A nanobody against a bacterial DUF4911 protein

The target was a bacterial protein containing a DUF4911 domain, and the binder was a nanobody of 125 residues.

The target's sequence: MREIKARIILLKLPVPKIGLFTALMDGSGRNAVVRTKEKKKDLVYVIATPDTYERTLEVLNYIKRHIPELEILGEVSSEELDIG

The starting nanobody: DVQLVESGGGSVQAGGSLRLSCAASGKTSRIYVMGWFRQAPGKEREGVAAGNTRDGSTYYADSVKGRFTVSLDNAENTVYLQMNSLKPEDTALYYCAAAPLNLNPRYFDRAINYWGQGTQVTVSS

The predicted pose of the binder on its target:
């Protein structure tokens, strides 16, 4: 039986825009969990499941139209997450 | 739901030129970045060049910078790779690839969902 693994996308955007970004993600159906390293940091992780991954990409592409400063840095492994 | 077909590979002498083409078909509106990878025998597949279909930005591996040019024809959903000043170390199977994520082409290797079957480029000394 295949294990379900998170699909994680790393983003960079200005700290003042994180609130707008989160609101747009929530308004798009909450297909993924949004997490920052620290409140002051401009790095954001978007954590999706295999089932929500494709929709999450569509939402990110849409949000980039509204937040041009959003830089999508691509998919990263769970081992690259530094939560501590 | 997206198919990529490469063409233009072949054999040339060192110092020569080749132009590769890759046409996308199917759900092409999902494509944001297109580009090229290559794999030489016994080596890992490596990124060569990529372009963003929406803003026209590009990225090149250091080993090909100044010699290779990636270009996009959005009307035809086609990416090209113009390869000039070819060297024997450019010999490889060249793959077209595409990403459904609107990212800077420098991160293209982190977003690929679609691959072509590859076209052989052979550069003899």
């Amino acid at each position: 039986m295949r294990e379900i693994k998170a699909r994680i996308i790393l983003l960079k955007l200005p700290v003042p825009k994180i609130g707008l970004f989160t609101a747009l993600m929530d308004g798009s159906g909450r297909n993924a969990v949004v997490r920052t390293k620290e409140k002051k940091k401009d790095l954001v992780y978007v954590i999706a499941t295999p089932d929500t991954y494709e929709r999450t990409l569509e939402v990110l592409n849409y949000i980039k139209r509204h937040i041009p400063e959003l830089e999508i840095l691509g998919e990263v492994s769970s081992e690259e997450l530094d939560i501590g | 739901d997206v198919q990529l077909v490469e063409s233009g590979g072949g054999s040339v002498q060192a110092g020569g030129s080749l132009r590769l083409s890759c046409a996308a078909s199917g759900k092409t509106s999902r494509i944001y970045v297109m580009g090229w990878f290559r794999q030489a025998p016994g080596k890992e597949r490596e990124g060569v060049a990529a372009g963003n279909t929406r803003d026209g930005s590009t990225y090149y591996a250091d080993s090909v910078k100044g010699r290779f040019t990636v270009s996009l024809d959005n009307a035809e959903n086609t990416v090209y790779l113009q390869m000039n000043s070819l060297k024997p170390e450019d010999t490889a199977l060249y793959y077209c690839a595409a990403a459904p994520l609107n990212l800077n082409p420098r991160y293209f290797d982190r977003a690929i969902n679609y691959w072509g079957q590859g076209t052989q480029v052979t550069v003899s000394s």

The site lay where helix meets strand. The target's Tyr53, Glu54, Leu57, Leu60, Asn61 and Lys64 formed the helical side, with Ile9 and the stretch from Glu71 to Glu75 on the strand side. Every structure and binding effect here was predicted from computer models, and none was measured. Residues are numbered sequentially along each chain, without an antibody numbering scheme.

The nanobody approached mainly through its CDR3 loop, from Pro100 to Arg110, while Arg30 and Tyr32 of CDR1 met the helical side. Each variant was made from the working design, meaning the best so far, and compared with it.

In silico, the Arg110→Ile variant's affinity fell far below that of the starting design. The CDR3 arginine had rested on the target's Gly74 and formed a backbone-to-backbone hydrogen bond with Glu75. With isoleucine, no reliable binding pose emerged. A neutral, branched side chain may have been a poor match for this acidic edge.

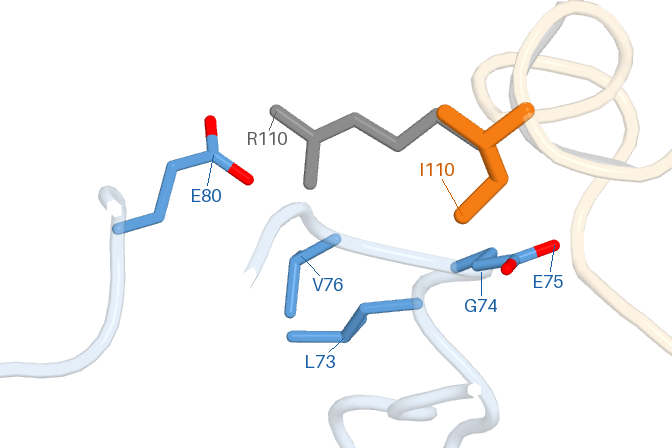
Arg110→Ile laid onto the earlier pose near Gly74, Glu75 and Glu80, with the old side chain gray, the new one orange and the target's residues blue. These views use one predicted model apiece and draw its polar contacts as dashes; the text follows the consensus of the predictions, so the two can differ.

Given Tyr32→His, the nanobody was expected to bind much worse. This CDR1 tyrosine had leaned against the target's Asn61, and the histidine version could not be placed with confidence. Perhaps the smaller, more polar ring offered too little surface.

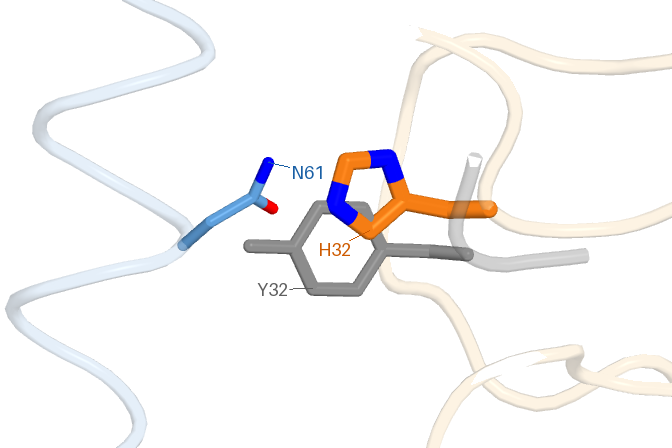
Tyr32→His beside the target's Asn61.

Following Arg110→Tyr, the modelled complex showed severely impaired binding. The arginine's contacts with the target's Gly74 and Glu75 gave way to an uncertain pose. Tyrosine is large and can donate a hydrogen bond, so bulk and polarity apparently could not replace a flexible, positive side chain.

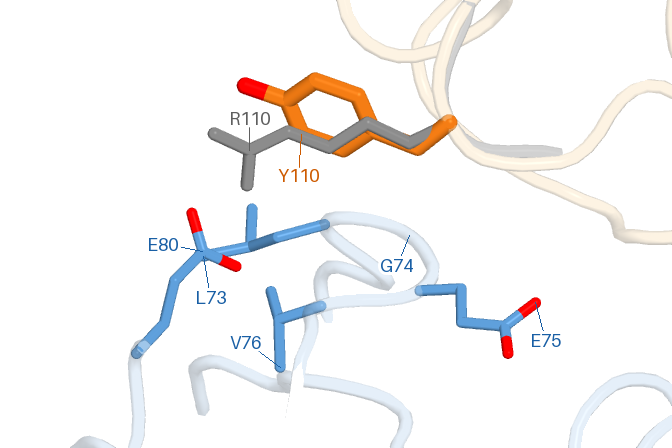
Arg110→Tyr superimposed on the earlier pose, near the target's Gly74, Glu75 and Glu80.

With Asn102→Phe, the binder was predicted to hold the target far less firmly. The CDR3 asparagine had made a backbone hydrogen bond with the target's Asn61 and lain against Lys64. The variant had no dependable pose, and a purely hydrophobic ring may have sat badly among these polar neighbours.

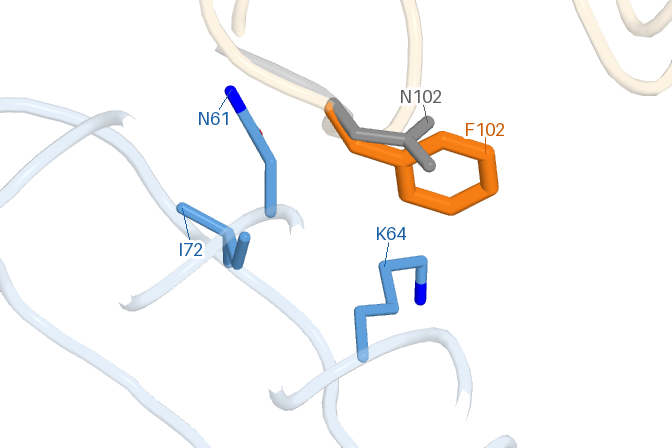
Asn102→Phe laid onto the earlier pose, with the target's Asn61, Lys64 and Ile72.

Swapping in Asn102→Pro left the nanobody a much weaker binder in the calculations. No convincing arrangement replaced the old contacts with the target's Asn61 and Lys64. Proline restricts the backbone and lacks an amide hydrogen, either of which could have disturbed the loop.

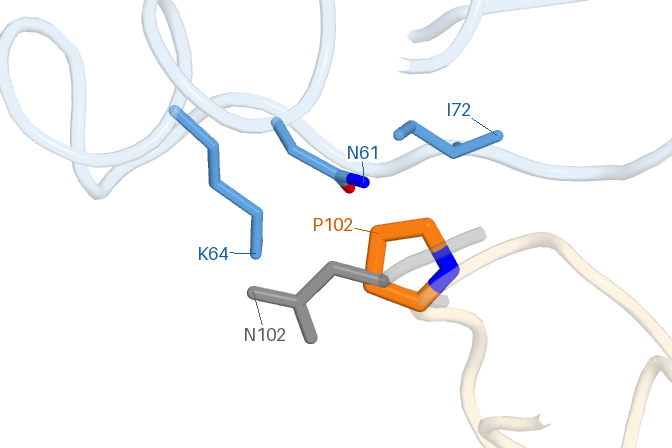
Asn102→Pro near the target's Asn61, Lys64 and Ile72.

For Asn102→Glu + Tyr107→Ile, computed affinity declined steeply. The binder's Tyr107, also in CDR3, had covered the target's Leu73, while Asn102 met Asn61 and Lys64. The pair left the pose unresolved, and the loss could not be assigned to either swap. The working design was still the starting sequence.

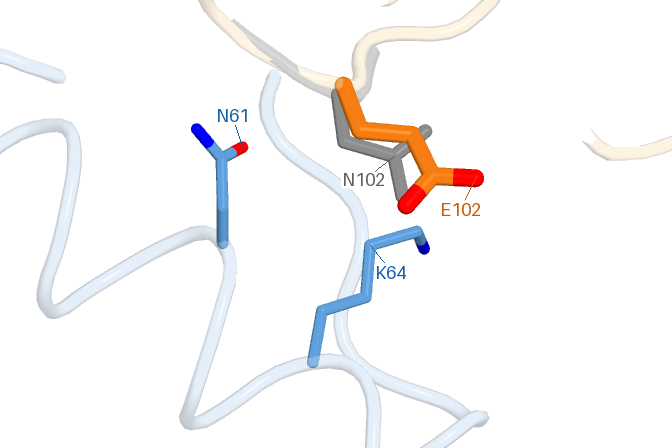
Asn102→Glu beside the target's Asn61 and Lys64.

Once given Asn113→His, the nanobody was predicted to bind better. Near the end of CDR3, the asparagine had only grazed the target's Tyr53. Histidine settled against that ring and hydrogen-bonded to Glu54, and the binder's Arg110 gained a further hydrogen bond to the backbone of Glu75. A ring with polar nitrogens seemed well suited to an aromatic neighbour beside an acid. This became the working design.

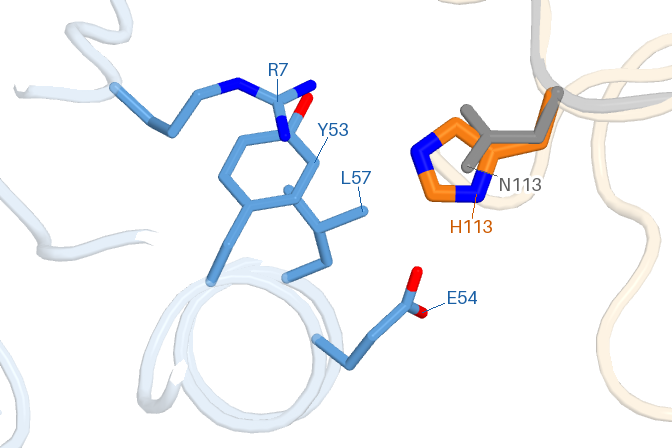
Asn113→His with the target's Tyr53, Glu54 and Leu57.

After Arg110→Lys, the modelled complex showed essentially unchanged binding. Lysine kept the contact with the target's Gly74 and the backbone pairing with Glu75, and traded arginine's extra hydrogen bond for a salt bridge to Glu80. The binder's His113 also reached the target's Leu57. Either long, positive side chain appeared to serve, and the working design kept arginine.

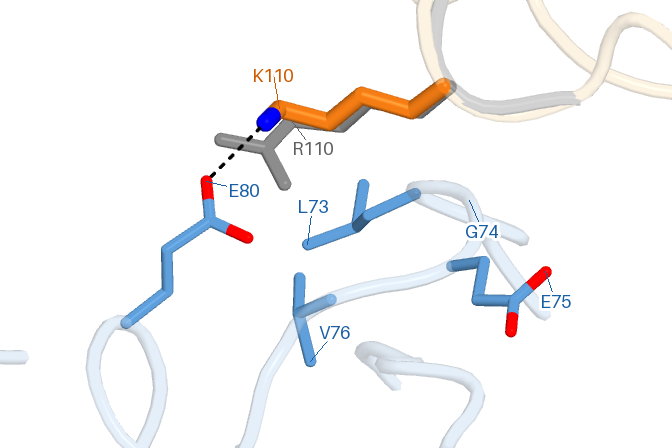
Arg110→Lys near the target's Gly74, Glu75 and Glu80.

With Pro100→Ala + Arg110→Lys, the binder held the target more firmly in the model. Alanine preserved proline's backbone hydrogen bond with the target's Asn61, and lysine made the same trade as before. The binder's Leu101 now reached the target's Ile9, while His113 hydrogen-bonded to Tyr53 and touched Leu57. Since lysine alone had made little difference, the gain pointed to alanine, at least alongside lysine. Removing proline's ring may have let the loop seat more snugly. Both swaps were carried forward.

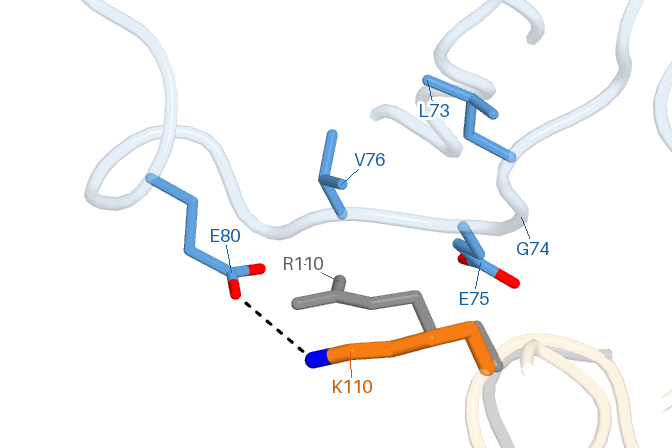
Arg110→Lys, one swap of the pair, with the target's Gly74, Glu75 and Glu80.

Swapping in Asn102→Tyr + Leu103→Met left an about equally good binder, by prediction. Tyrosine maintained the contacts with the target's Asn61 and Lys64. Methionine lay on Ile72 as leucine had and extended to Leu73, but the binder's Leu101 lost touch with Ile9. Gains and losses may have cancelled, and neither swap was kept. Position 102 could evidently accommodate a ring here, though the hydroxyl, the partner swap or the altered loop might each explain the contrast with phenylalanine.

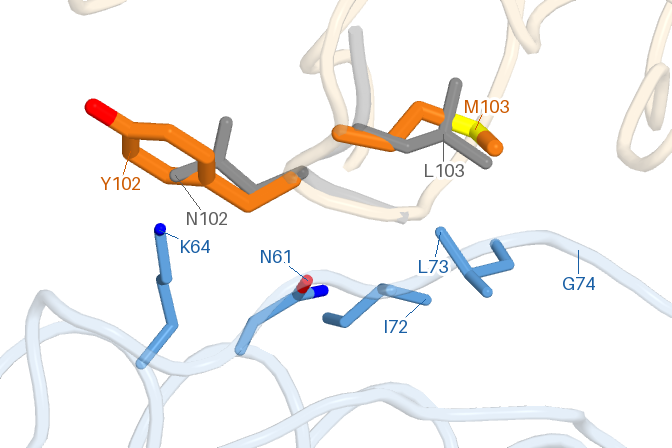
Asn102→Tyr + Leu103→Met with the target's Asn61, Lys64, Ile72 and Leu73.

In silico, the Arg30→Asn variant's affinity was on par with the working design's. The CDR1 arginine had formed a salt bridge with the target's Glu54, whereas asparagine made no lasting contact. That bridge seemed to contribute little, as is common when water competes for charged groups. Arginine stayed.

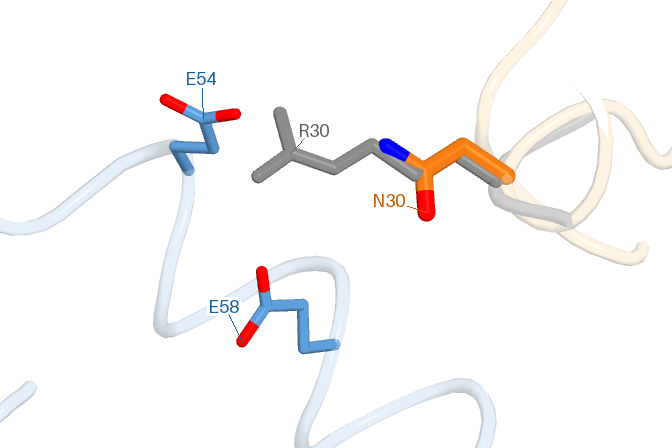
Arg30→Asn near the target's Glu54 and Glu58.

Given the reversal His113→Asn, the nanobody was expected to bind worse. Asparagine could still hydrogen-bond to the target's Tyr53, but it lost histidine's close fit against Tyr53 and Leu57. This suggested that the ring's surface mattered beyond the hydrogen bond, and histidine was retained.

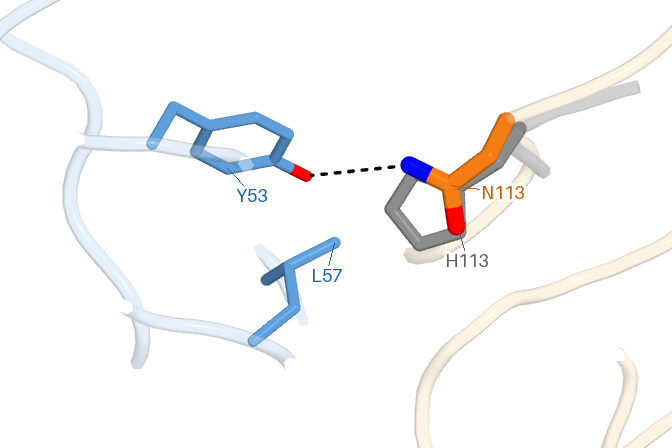
His113→Asn beside the target's Tyr53 and Leu57.

Following Leu101→Thr, predicted binding was badly impaired. This CDR3 leucine had nestled among the target's Ile9, Leu57, Leu60 and Ile72, bridging helix and strand. Threonine reached only Ile72, and the binder's Lys110 lost its salt bridge to Glu80. The shorter, polar side chain probably left a hydrophobic hollow underfilled.

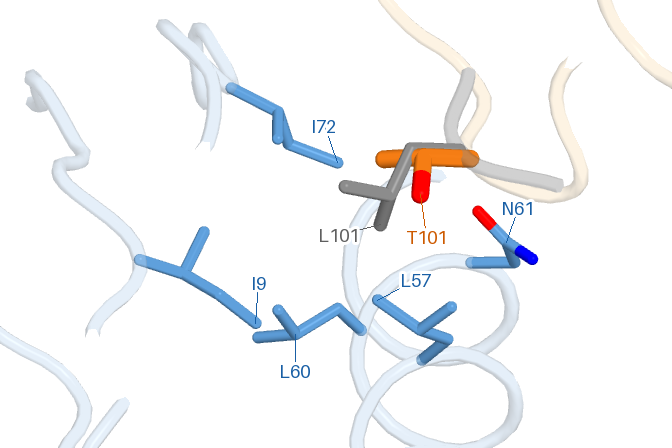
Leu101→Thr among the target's Ile9, Leu57, Leu60 and Ile72.

With Lys110→Leu, the binder's computed grip was far weaker. Leucine preserved the contacts with the target's Gly74 and Glu75 but could not form the salt bridge to Glu80. Elsewhere, the binder's Arg106 gained a salt bridge to the target's Glu71, and Tyr107 touched that same glutamate, without making up the loss. Positive charge at position 110 again looked important.

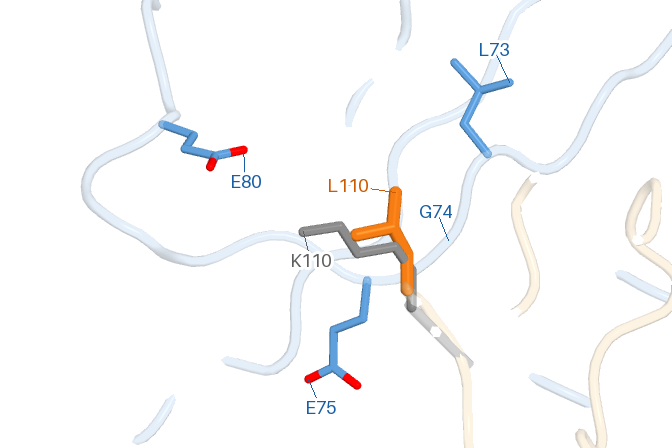
Lys110→Leu near the target's Gly74, Glu75 and Glu80.

Swapping in Leu103→Phe made for a much weaker predicted binder. Both side chains lay against the target's Ile72, so the contacts did not explain the drop. A rigid ring may simply have fitted less well than an aliphatic chain.

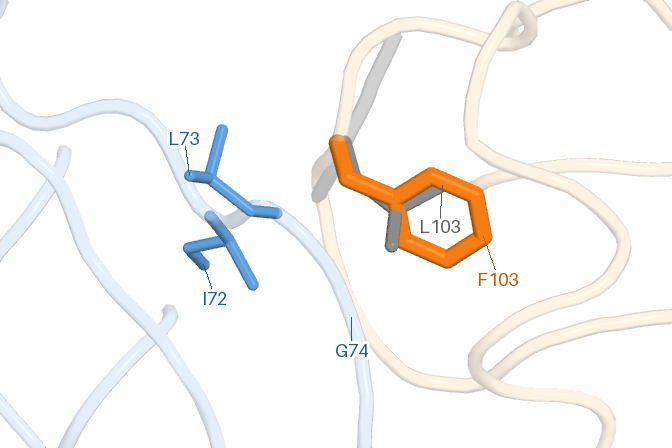
Leu103→Phe with the target's Ile72, Leu73 and Gly74.

The Lys110→Tyr variant's modelled affinity dropped far below the working design's. Tyrosine still rested on the target's Gly74 and paired with the Glu75 backbone, but the salt bridge to Glu80 was gone. As with leucine, those surviving contacts seemed insufficient without the charge. Lysine remained in place.

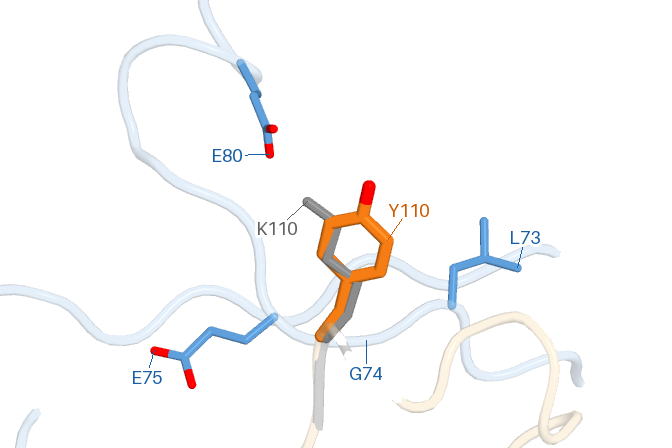
Lys110→Tyr near the target's Gly74, Glu75 and Glu80.

When given Asn102→Asp, the nanobody was predicted to bind the target better. Aspartate kept the backbone hydrogen bond with the target's Asn61 and the contact with Lys64. It has nearly asparagine's shape, and its negative charge plausibly complemented that lysine, although no salt bridge appeared. The binder's Lys110 meanwhile lost its bridge to Glu80, suggesting that its charge suited the acidic region generally, without needing that particular partner. Aspartate joined the working design.

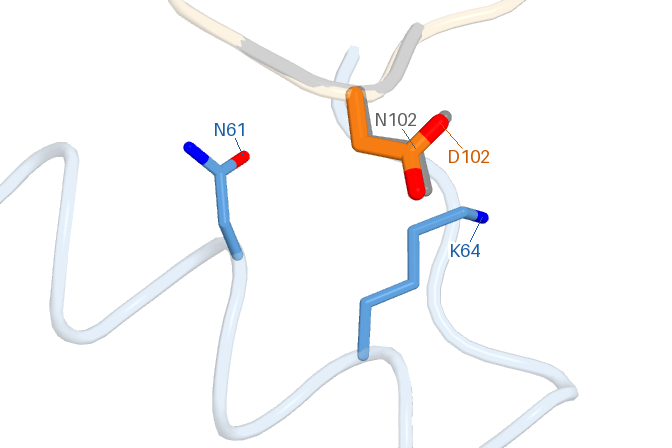
Asn102→Asp beside the target's Asn61 and Lys64.

Following Tyr32→Gln, the computed complex showed impaired binding. Glutamine still touched the target's Asn61, and the binder's framework Asp1 no longer sat near the like charge of Glu54, so the contacts offered no clear reason. Together with the histidine result, this hinted that tyrosine's broad ring was useful. The swap was dropped.

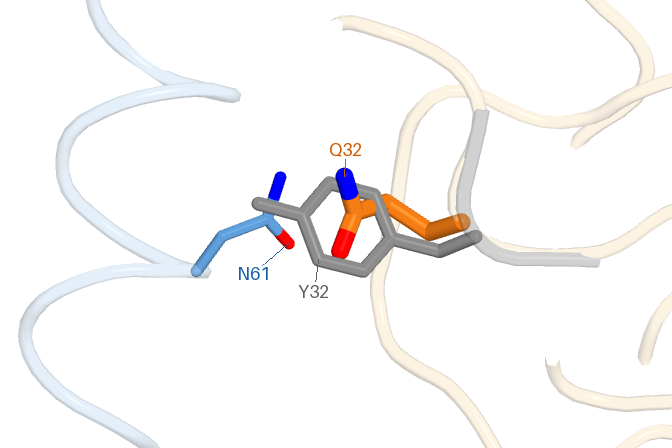
Tyr32→Gln beside the target's Asn61.

The best design overall therefore carried Pro100→Ala + Asn102→Asp + Arg110→Lys + Asn113→His, all in CDR3. It was predicted to bind far better than the starting nanobody, with a confidently modelled interface that also included a salt bridge from its Arg106 to the target's Glu71.

Its sequence: DVQLVESGGGSVQAGGSLRLSCAASGKTSRIYVMGWFRQAPGKEREGVAAGNTRDGSTYYADSVKGRFTVSLDNAENTVYLQMNSLKPEDTALYYCAAAALDLNPRYFDKAIHYWGQGTQVTVSS

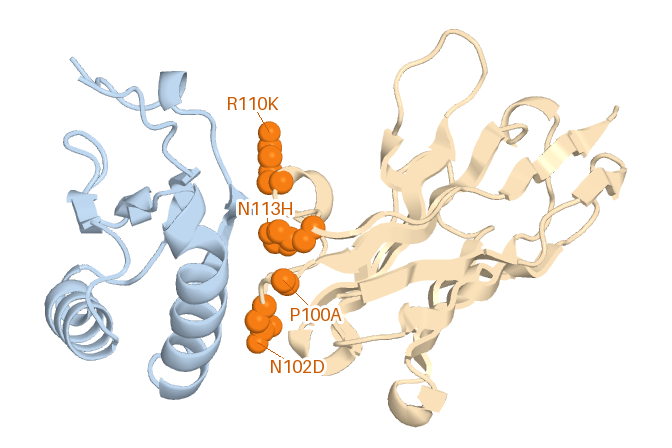
The whole final complex, with the target pale blue, the binder pale orange and the side chains that differ from the start as orange spheres.

So what did this target want from a binder? The predictions favored leucine at binder position 101, filling the hydrophobic patch between helix and strand, and an aliphatic side chain at 103 over the target's Ile72. They favored a long, positive side chain at 110, either lysine or arginine, along the acidic edge near Glu75. On the helical side, they preferred histidine at 113 against Tyr53 and Leu57, aspartate at 102 beside Lys64, and tyrosine at 32 against Asn61. Alanine at 100 was preferred to proline when paired with Lys110.

The predictions argued against neutral replacements at binder position 110, a short polar residue at 101, phenylalanine at 103, proline or phenylalanine at 102, and histidine or glutamine at 32. The salt bridge from position 30 appeared dispensable. What they rewarded was a well-seated CDR3, with a hydrophobic centre and complementary charges on either side.